The starting design is a 64-residue helical minibinder that sits mostly against the loops of its target, a YdhG-like domain-containing protein from Gammaproteobacteria.

Target sequence: MSLSEPVKEFDGELDRPENQQIIDFLKQYQPSAHSDIVQLLVESTSELASIKFYCPDTDNHAYYLAHTPDGVIFAAAIGMSALMYRLPKQSMSGALVKGGEIFKEVGEPWISFNPFWPDDEKRHRVDMPELKQWAKLAYLHALA

Starting binder: GLLEFLKKRNLSERQIISRIYKAYPDRPEVKDYFERHRGEIAIMSLDEFFDFLKRMFREFGLKQ

Here is the predicted structure of the unmutated complex.
């Protein structure tokens, strides 16, 4: 993996202060994304208007980001099974109850969902209608 | 061994973890360790996940 290229990846449109937290993680970790979790990112955002996607290297299955027309990143597909949404502060406790987790490597206000984790009576399993609602909240938050 | 078998079967994260739970039902530290590392596991590639499993198995003395 080459770290000399991360600056080129976030040049221009995505060079937004709102993106610093997730960009710092992505530059350091340079994660992949499995096609299954990318498919869920795309489906969960499918009802949103005017969004764009970014992937630095589709041939090598790099991570996938969703962002507003103005370049604010509001969602990400990372690794085998992480769907991340940048949520407004007032939605954090609700998201945690409904299967979301603060992922410490990225940090608040980014909430990660794992729709592929084994069923567990202690954990709410997120479904696609719920993911669409979280994606919408993240998108509207990113537009504000 | 178990880990080589699981890797060859093209299983999902859920299926892999569930089979490990089933293989070691009397080892609650296994479930606890998965739960404590849940967020980290999610962002791993599949290859990274099997490396993680190998380290966990070695740490807990589980037969690979």
């Amino acid at each position: 993996m080459s770290l000399s290229e991360p600056v080129k990846e976030f040049d221009g449109e995505l060079d937004r202060p709102e993106n610093q937290q997730i960009i710092d993680f992505l530059k350091q970790y340079q994660p992949s994304a499995h096609s299954d979790i990318v498919q869920l990112l795309v489906e969960s955002t499918s009802e949103l208007a005017s969004i764009k996607f970014y992937c630095p290297d589709t041939d090598n299955h790099a991570y996938y980001l969703a962002h507003t027309p103005d370049g604010v990143i509001f969602a990400a597909a990372i690794g085998m099974s992480a769907l991340m949404y940048r949520l407004p502060k007032q939605s954090m406790s609700g998201a945690l109850v409904k299967g979301g987790e603060i992922f410490k490597e990225v940090g608040e206000p980014w909430i990660s969902f794992n729709p592929f984790w084994p069923d567990d009576e202690k954990r709410h399993r997120v479904d696609m209608p719920e993911l669409k609602q979280w994606a919408k909240l993240a998108y509207l938050h990113a537009l504000a | 061994g178990l880990l080589e078998f699981l890797k060859k079967r093209n299983l999902s994260e859920r299926q892999i973890i569930s089979r490990i739970y089933k293989a070691y039902p009397d080892r609650p530290e296994v479930k606890d360790y998965f739960e404590r590392h849940r967020g980290e596991i999610a962002i791993m590639s599949l290859d990274e996940f099997f490396d993680f499993l190998k380290r966990m198995f070695r740490e807990f003395g589980l037969k690979q």

All structures and binding changes described here are computed predictions, not laboratory measurements.

The binder's second and third helices surround target W117 with E13, R14, I17, F34, E35, R38 and I41. Binder E13 and F49 touch target M80, whose backbone hydrogen-bonds to those of binder A42 and M44. Salt bridges join binder E35 and R38 to target R123 and E101, respectively.

## Variant 1: I17L

With I17L, predicted binding comes out far weaker than for the starting design. Binder I17, in helix 2, rests against target W117 and P118, but the leucine version cannot be placed reliably. Side-chain shape may matter in this background, though no new contacts are available to explain the loss. The swap is dropped.

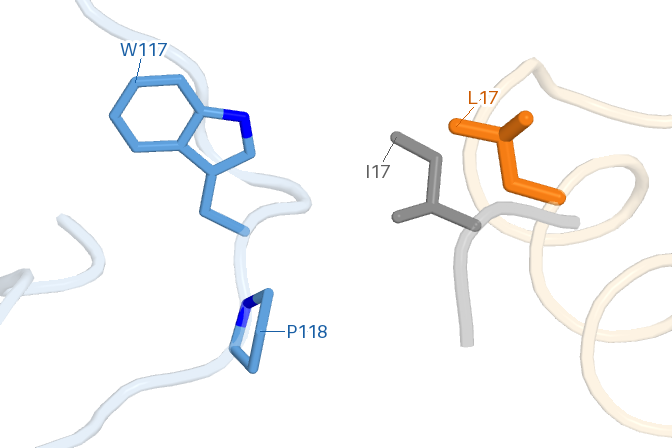
I17L beside target W117 and P118, with the old side chain gray, the new one orange and target residues blue. In every panel, a dashed line is a polar contact in that particular model; some don't hold up in repeat predictions, and the text doesn't count them.

## Variant 2: E13L

E13L in the binder is expected to raise affinity for the target greatly. The helix 2 glutamate lies against target M80 and W117 and hydrogen-bonds to S81 and N114. Leucine gives up those bonds but keeps the packing, probably sparing the cost of burying a charge between hydrophobic groups. Binder R14 also gains hydrogen bonds to the target backbone and a salt bridge with D119. E13L is carried forward.

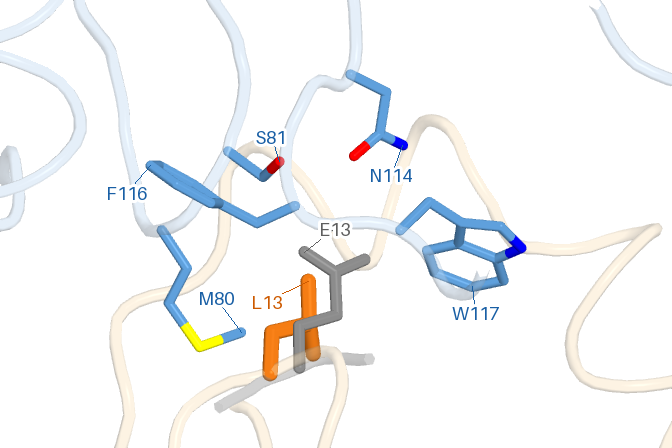
E13L among target M80, S81, N114, F116 and W117.

## Variant 3: E4R+I16V+I17L+M56A

The E4R+I16V+I17L+M56A variant's modelled affinity probably stays level with the best design so far. Binder positions 4, 16 and 56 make no lasting target contact before or after. L17 now meets target W117 and P118 as isoleucine does, suggesting that its effect depends on the surrounding sequence. None of the swaps is kept.

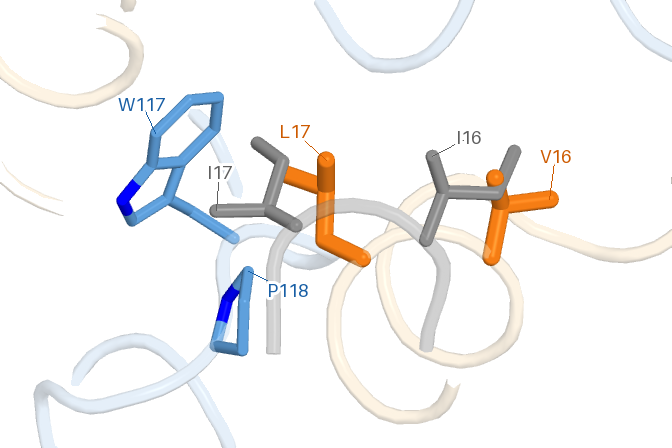
I17L and I16V, shown with target W117 and P118.

## Variant 4: R14Y+I17N+K31I+I41L

What R14Y+I17N+K31I+I41L does is sharply reduce predicted binding, leaving no dependable complex. Tyrosine cannot reproduce binder R14's salt bridge to target D119, and asparagine brings a polar group to the W117 and P118 rings. Either could hurt, but neither is separated from the swaps at binder K31, which grazes target D120, and I41, which touches W117. The set is discarded.

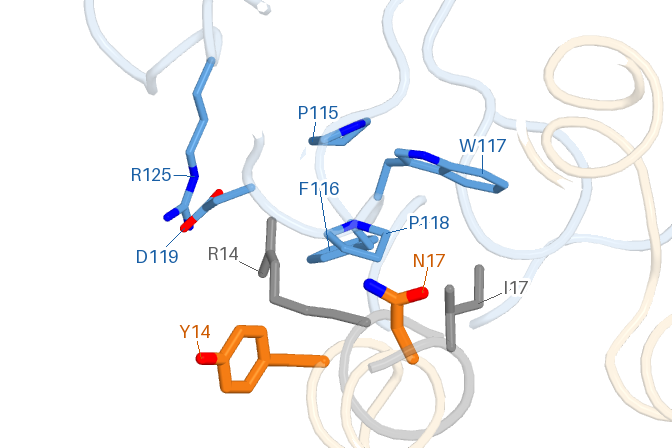
R14Y and I17N laid onto the earlier design's pose, near target F116, W117, P118 and D119.

## Variant 5: F34L

With F34L, computed binding comes out about equal to the best design so far. Either side chain reaches target W117 from helix 3, so this contact apparently needs no aromatic ring. F34 stays.

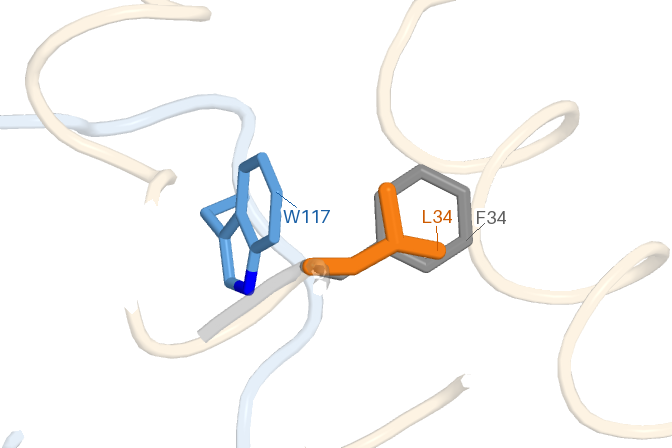
F34L beside target W117.

## Variant 6: G39R+L46Y

G39R+L46Y is expected to raise affinity. Where glycine makes no stable contact, binder R39 forms a salt bridge with target E101, despite the positive K104 nearby. In helix 4, Y46 retains leucine's contact with target M80 and adds H34. Both larger side chains reach more of the target, so either could supply the gain. Both are carried forward with E13L.

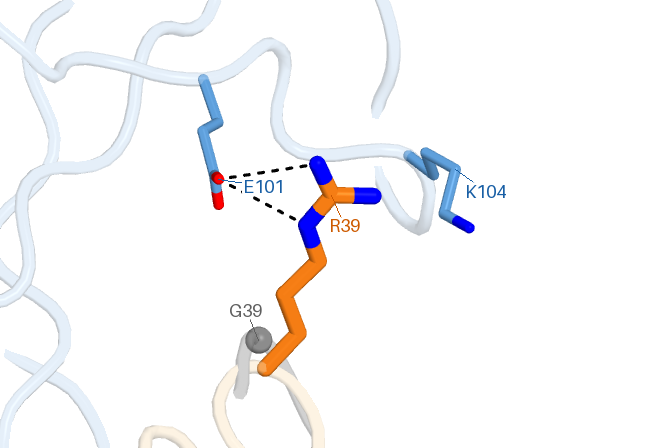
G39R beside target E101 and K104.

## Variant 7: I17L+R36E

The I17L+R36E variant's predicted affinity probably matches the best design so far. Leucine preserves the contacts with target W117 and P118, while binder position 36 has no steady partner with either charge. Neither swap is adopted.

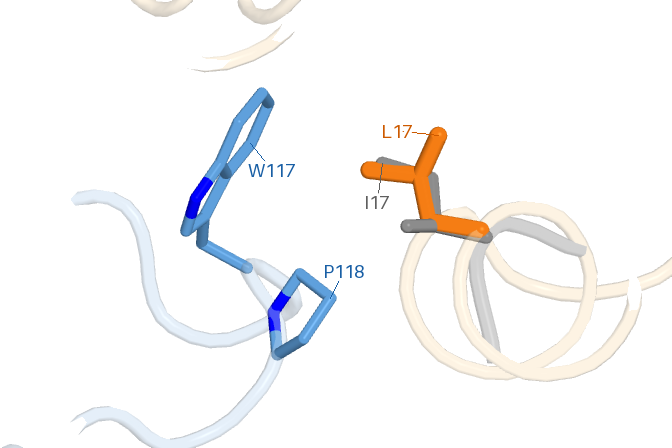
I17L against target W117 and P118.

## Variant 8: L13K

What L13K does, basically, is cut modelled binding severely. Binder L13 nestles against target M80 and W117, and with lysine no trustworthy arrangement emerges. Since glutamate also fares much worse than leucine, this site seems to disfavor charge of either sign. L13 stays.

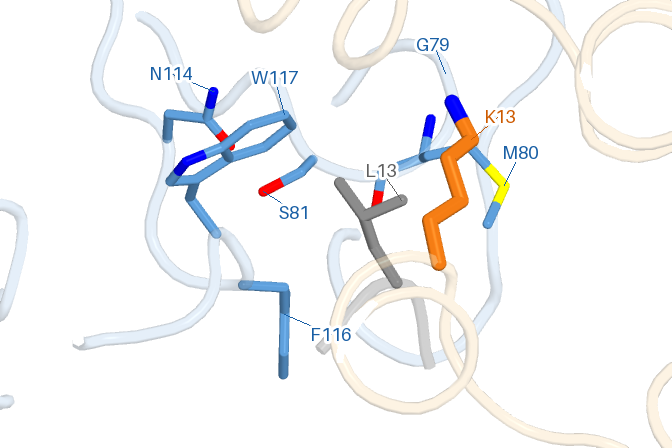
L13K laid onto the earlier design's pose, near target M80, S81, N114 and W117.

## Variant 9: F34L

With F34L, now alongside R39 and Y46, predicted binding comes out about equal to the best design so far. Leucine again covers target W117. Binder R38 gains a backbone hydrogen bond to target N114, while binder L11 and F49 lose their contacts with target H34 and M80, respectively. The swap is not kept.

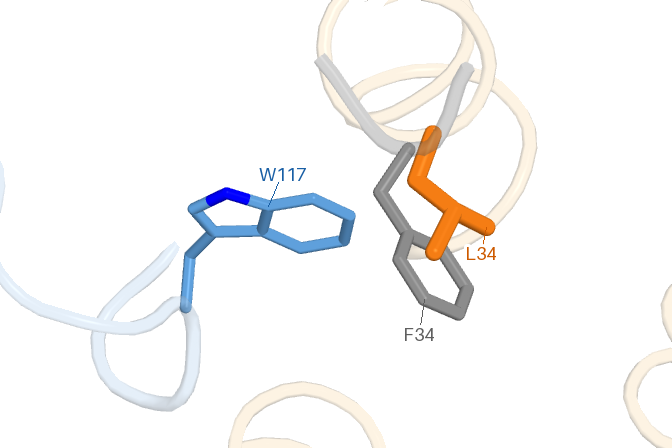
F34L next to target W117.

## Variant 10: F5N

F5N is expected to leave affinity intact. Neither residue at this helix 1 position holds a target contact, which probably explains why so different a side chain is tolerated. F5 stays.

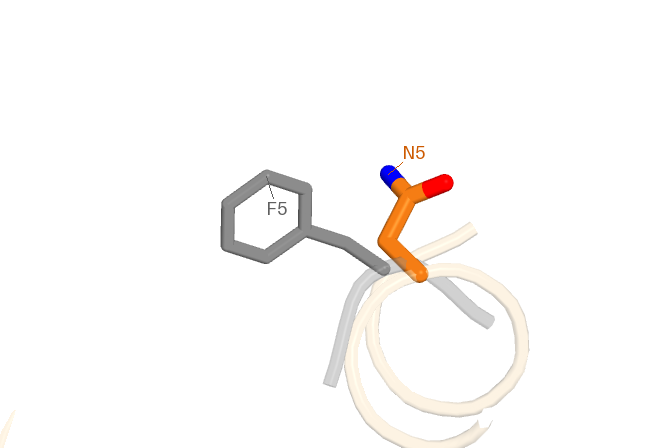
F5N, with no target residue close enough to draw.

## Variant 11: R38I

The R38I variant's computed affinity probably stays level with the best design so far. Isoleucine loses the salt bridge to target E101 but still touches W117 and adds R123. Binder E35 also loses its hydrogen bond to W117. Nonpolar contact may compensate, or those polar links may contribute little. R38 stays.

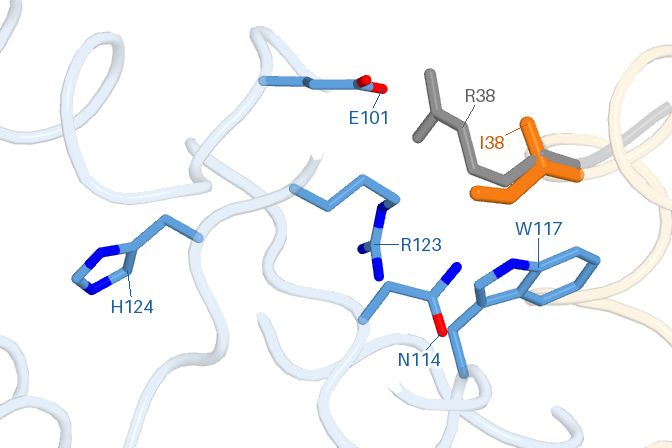
R38I among target E101, N114, W117, R123 and H124.

## Variant 12: L13K+S18Y

What L13K+S18Y does is greatly reduce predicted binding, and the binder has no reliable placement. Lysine again brings charge to the site beside target M80 and W117, which is probably enough to explain the loss. Binder S18 only brushes target P118, and tyrosine's own effect is unknown. Both swaps are dropped.

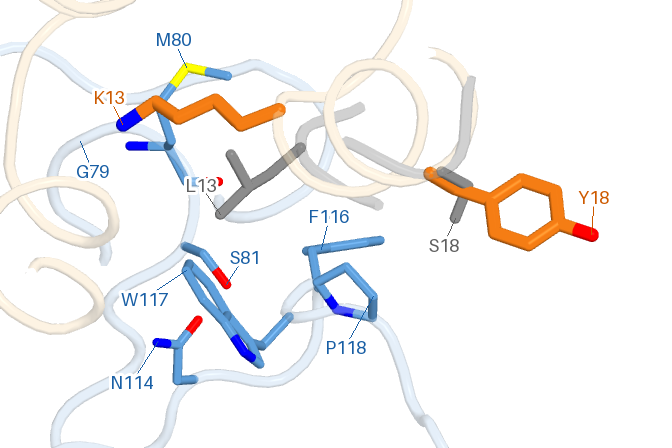
L13K and S18Y laid onto the earlier design's pose, near target M80, W117 and P118.

## Variant 13: N10S+E35W+R38S+A42S

With N10S+E35W+R38S+A42S, modelled binding comes out far weaker than for the best design so far. Binder W35 contacts target D120, K122 and R123, but lacks glutamate's salt bridge to R123 and its hold on W117. Binder S38 still touches W117 but loses the E101 bridge. Position 10 remains marginal, and position 42 keeps its backbone bonds. Losing both bridges together is a plausible cause, and the set is rejected.

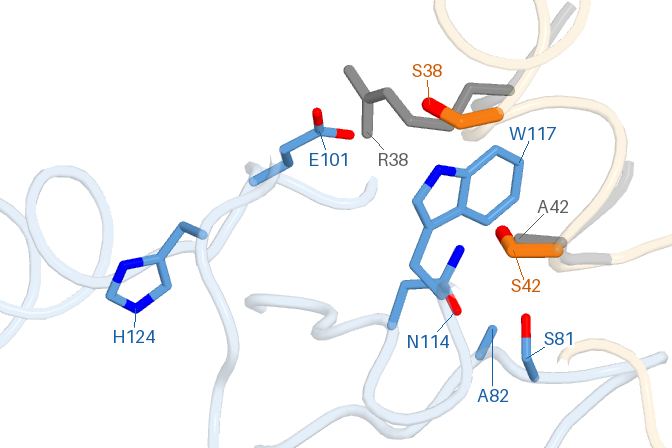
A42S and R38S, shown with target S81, A82, E101 and W117.

## Variant 14: Y21V+E35Q+R38I+R39H

Y21V+E35Q+R38I+R39H is expected to lower affinity steeply. The shorter binder V21 no longer reaches target P118, and neutral Q35 loses the R123 salt bridge and W117 hydrogen bond. Both bridges to target E101 disappear, although binder H39 hydrogen-bonds to it. R38I alone is tolerated, which points to the other swaps or to accumulated losses. None is kept.

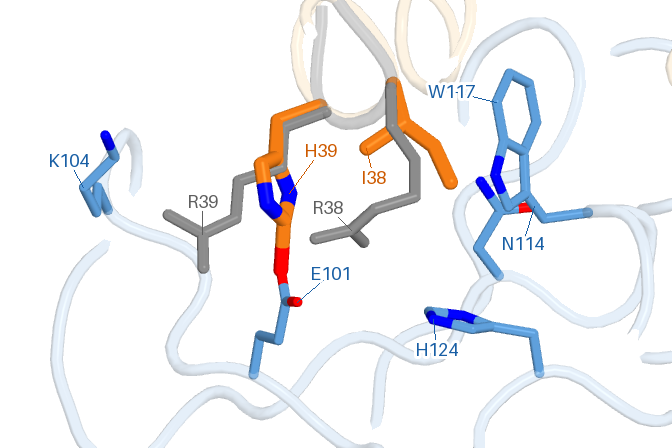
R39H and R38I, shown with target E101, K104 and W117.

## Variant 15: R14V+E35Y+R39N+Y46W

The R14V+E35Y+R39N+Y46W variant's predicted affinity probably sinks far below the best design so far. Binder V14 still touches target F116 and P118 but loses the hydrogen bonds to that loop's backbone. Y35 only skims target W117 and R123, and N39 trades its salt bridge for hydrogen bonds to target E101 and N114. Binder W46 keeps tyrosine's partners, so the lost polar links are the likelier cause. The set is dropped.

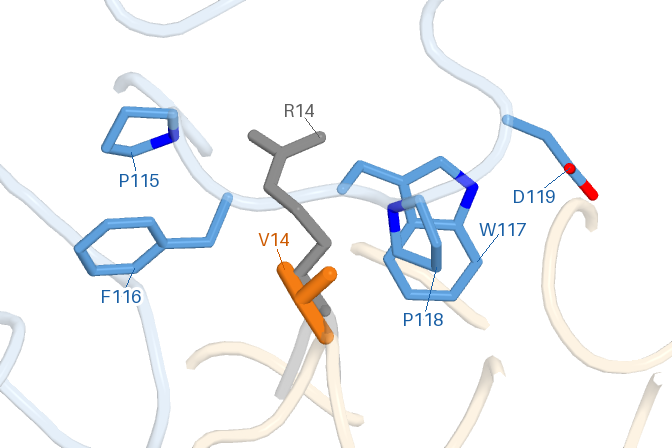
R14V beside target P115, F116, W117, P118 and D119.

## Variant 16: S12N+I17L+S18L+F34L

What S12N+I17L+S18L+F34L does is boost predicted binding. In the loop before helix 2, binder N12 keeps serine's contact with target F116 and adds a hydrogen bond to D36. Binder L18 settles against target P118, a nonpolar ring that serine hardly reaches. L17 and L34 preserve existing contacts and look neutral in variants 7 and 9, so N12 and L18 are the likelier contributors, though neither is tested alone. All four are kept.

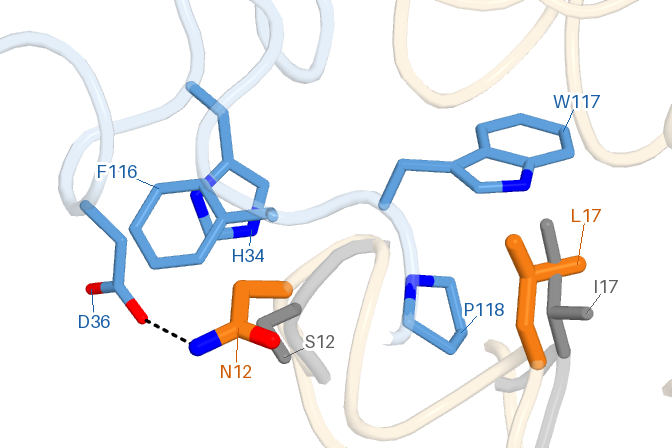
S12N and I17L, shown with target H34, D36, F116, W117 and P118.

## What the target favors

The best design overall carries S12N+E13L+I17L+S18L+F34L+G39R+L46Y and is predicted to bind far better than the start, with a confidently modelled interface.

Final binder: GLLEFLKKRNLNLRQILLRIYKAYPDRPEVKDYLERHRREIAIMSYDEFFDFLKRMFREFGLKQ

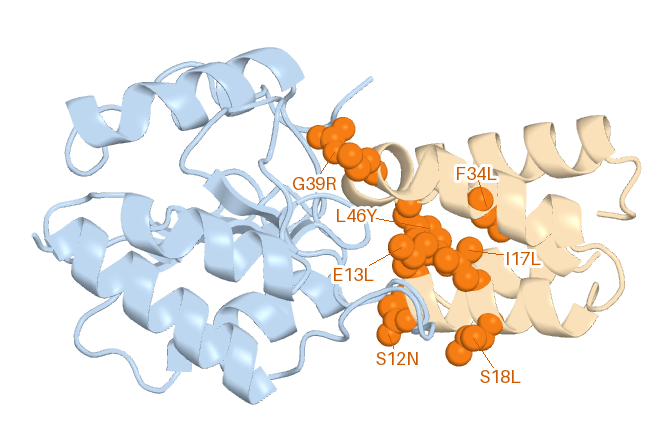
The final complex, with the target pale blue, the binder pale orange and side chains that differ from the start as orange spheres.

The predictions favor hydrophobic cover for target M80, W117 and P118. The clearest preference is leucine at binder position 13. Binder positions 17, 34 and 41 surround W117, with leucine or phenylalanine serving equally at 34. L18 and Y21 cover P118, while Y46 and F49 cover M80. Leucine at 17 is tolerated only in the tested backgrounds that contain L13.

Around this core, the favored design has backbone hydrogen bonds from binder A42 and M44 to the target's M80 segment. It also pairs binder N12 with target D36, R14 with the P115–W117 backbone and D119, E35 with R123, and R38 and R39 with E101. Support for these side chains comes from combined swaps, and R38 alone is replaceable by isoleucine.

The predictions argue most directly against charge at binder position 13. More tentatively, they discourage a polar residue at 17, replacing R14 or E35, and removing several salt bridges at once.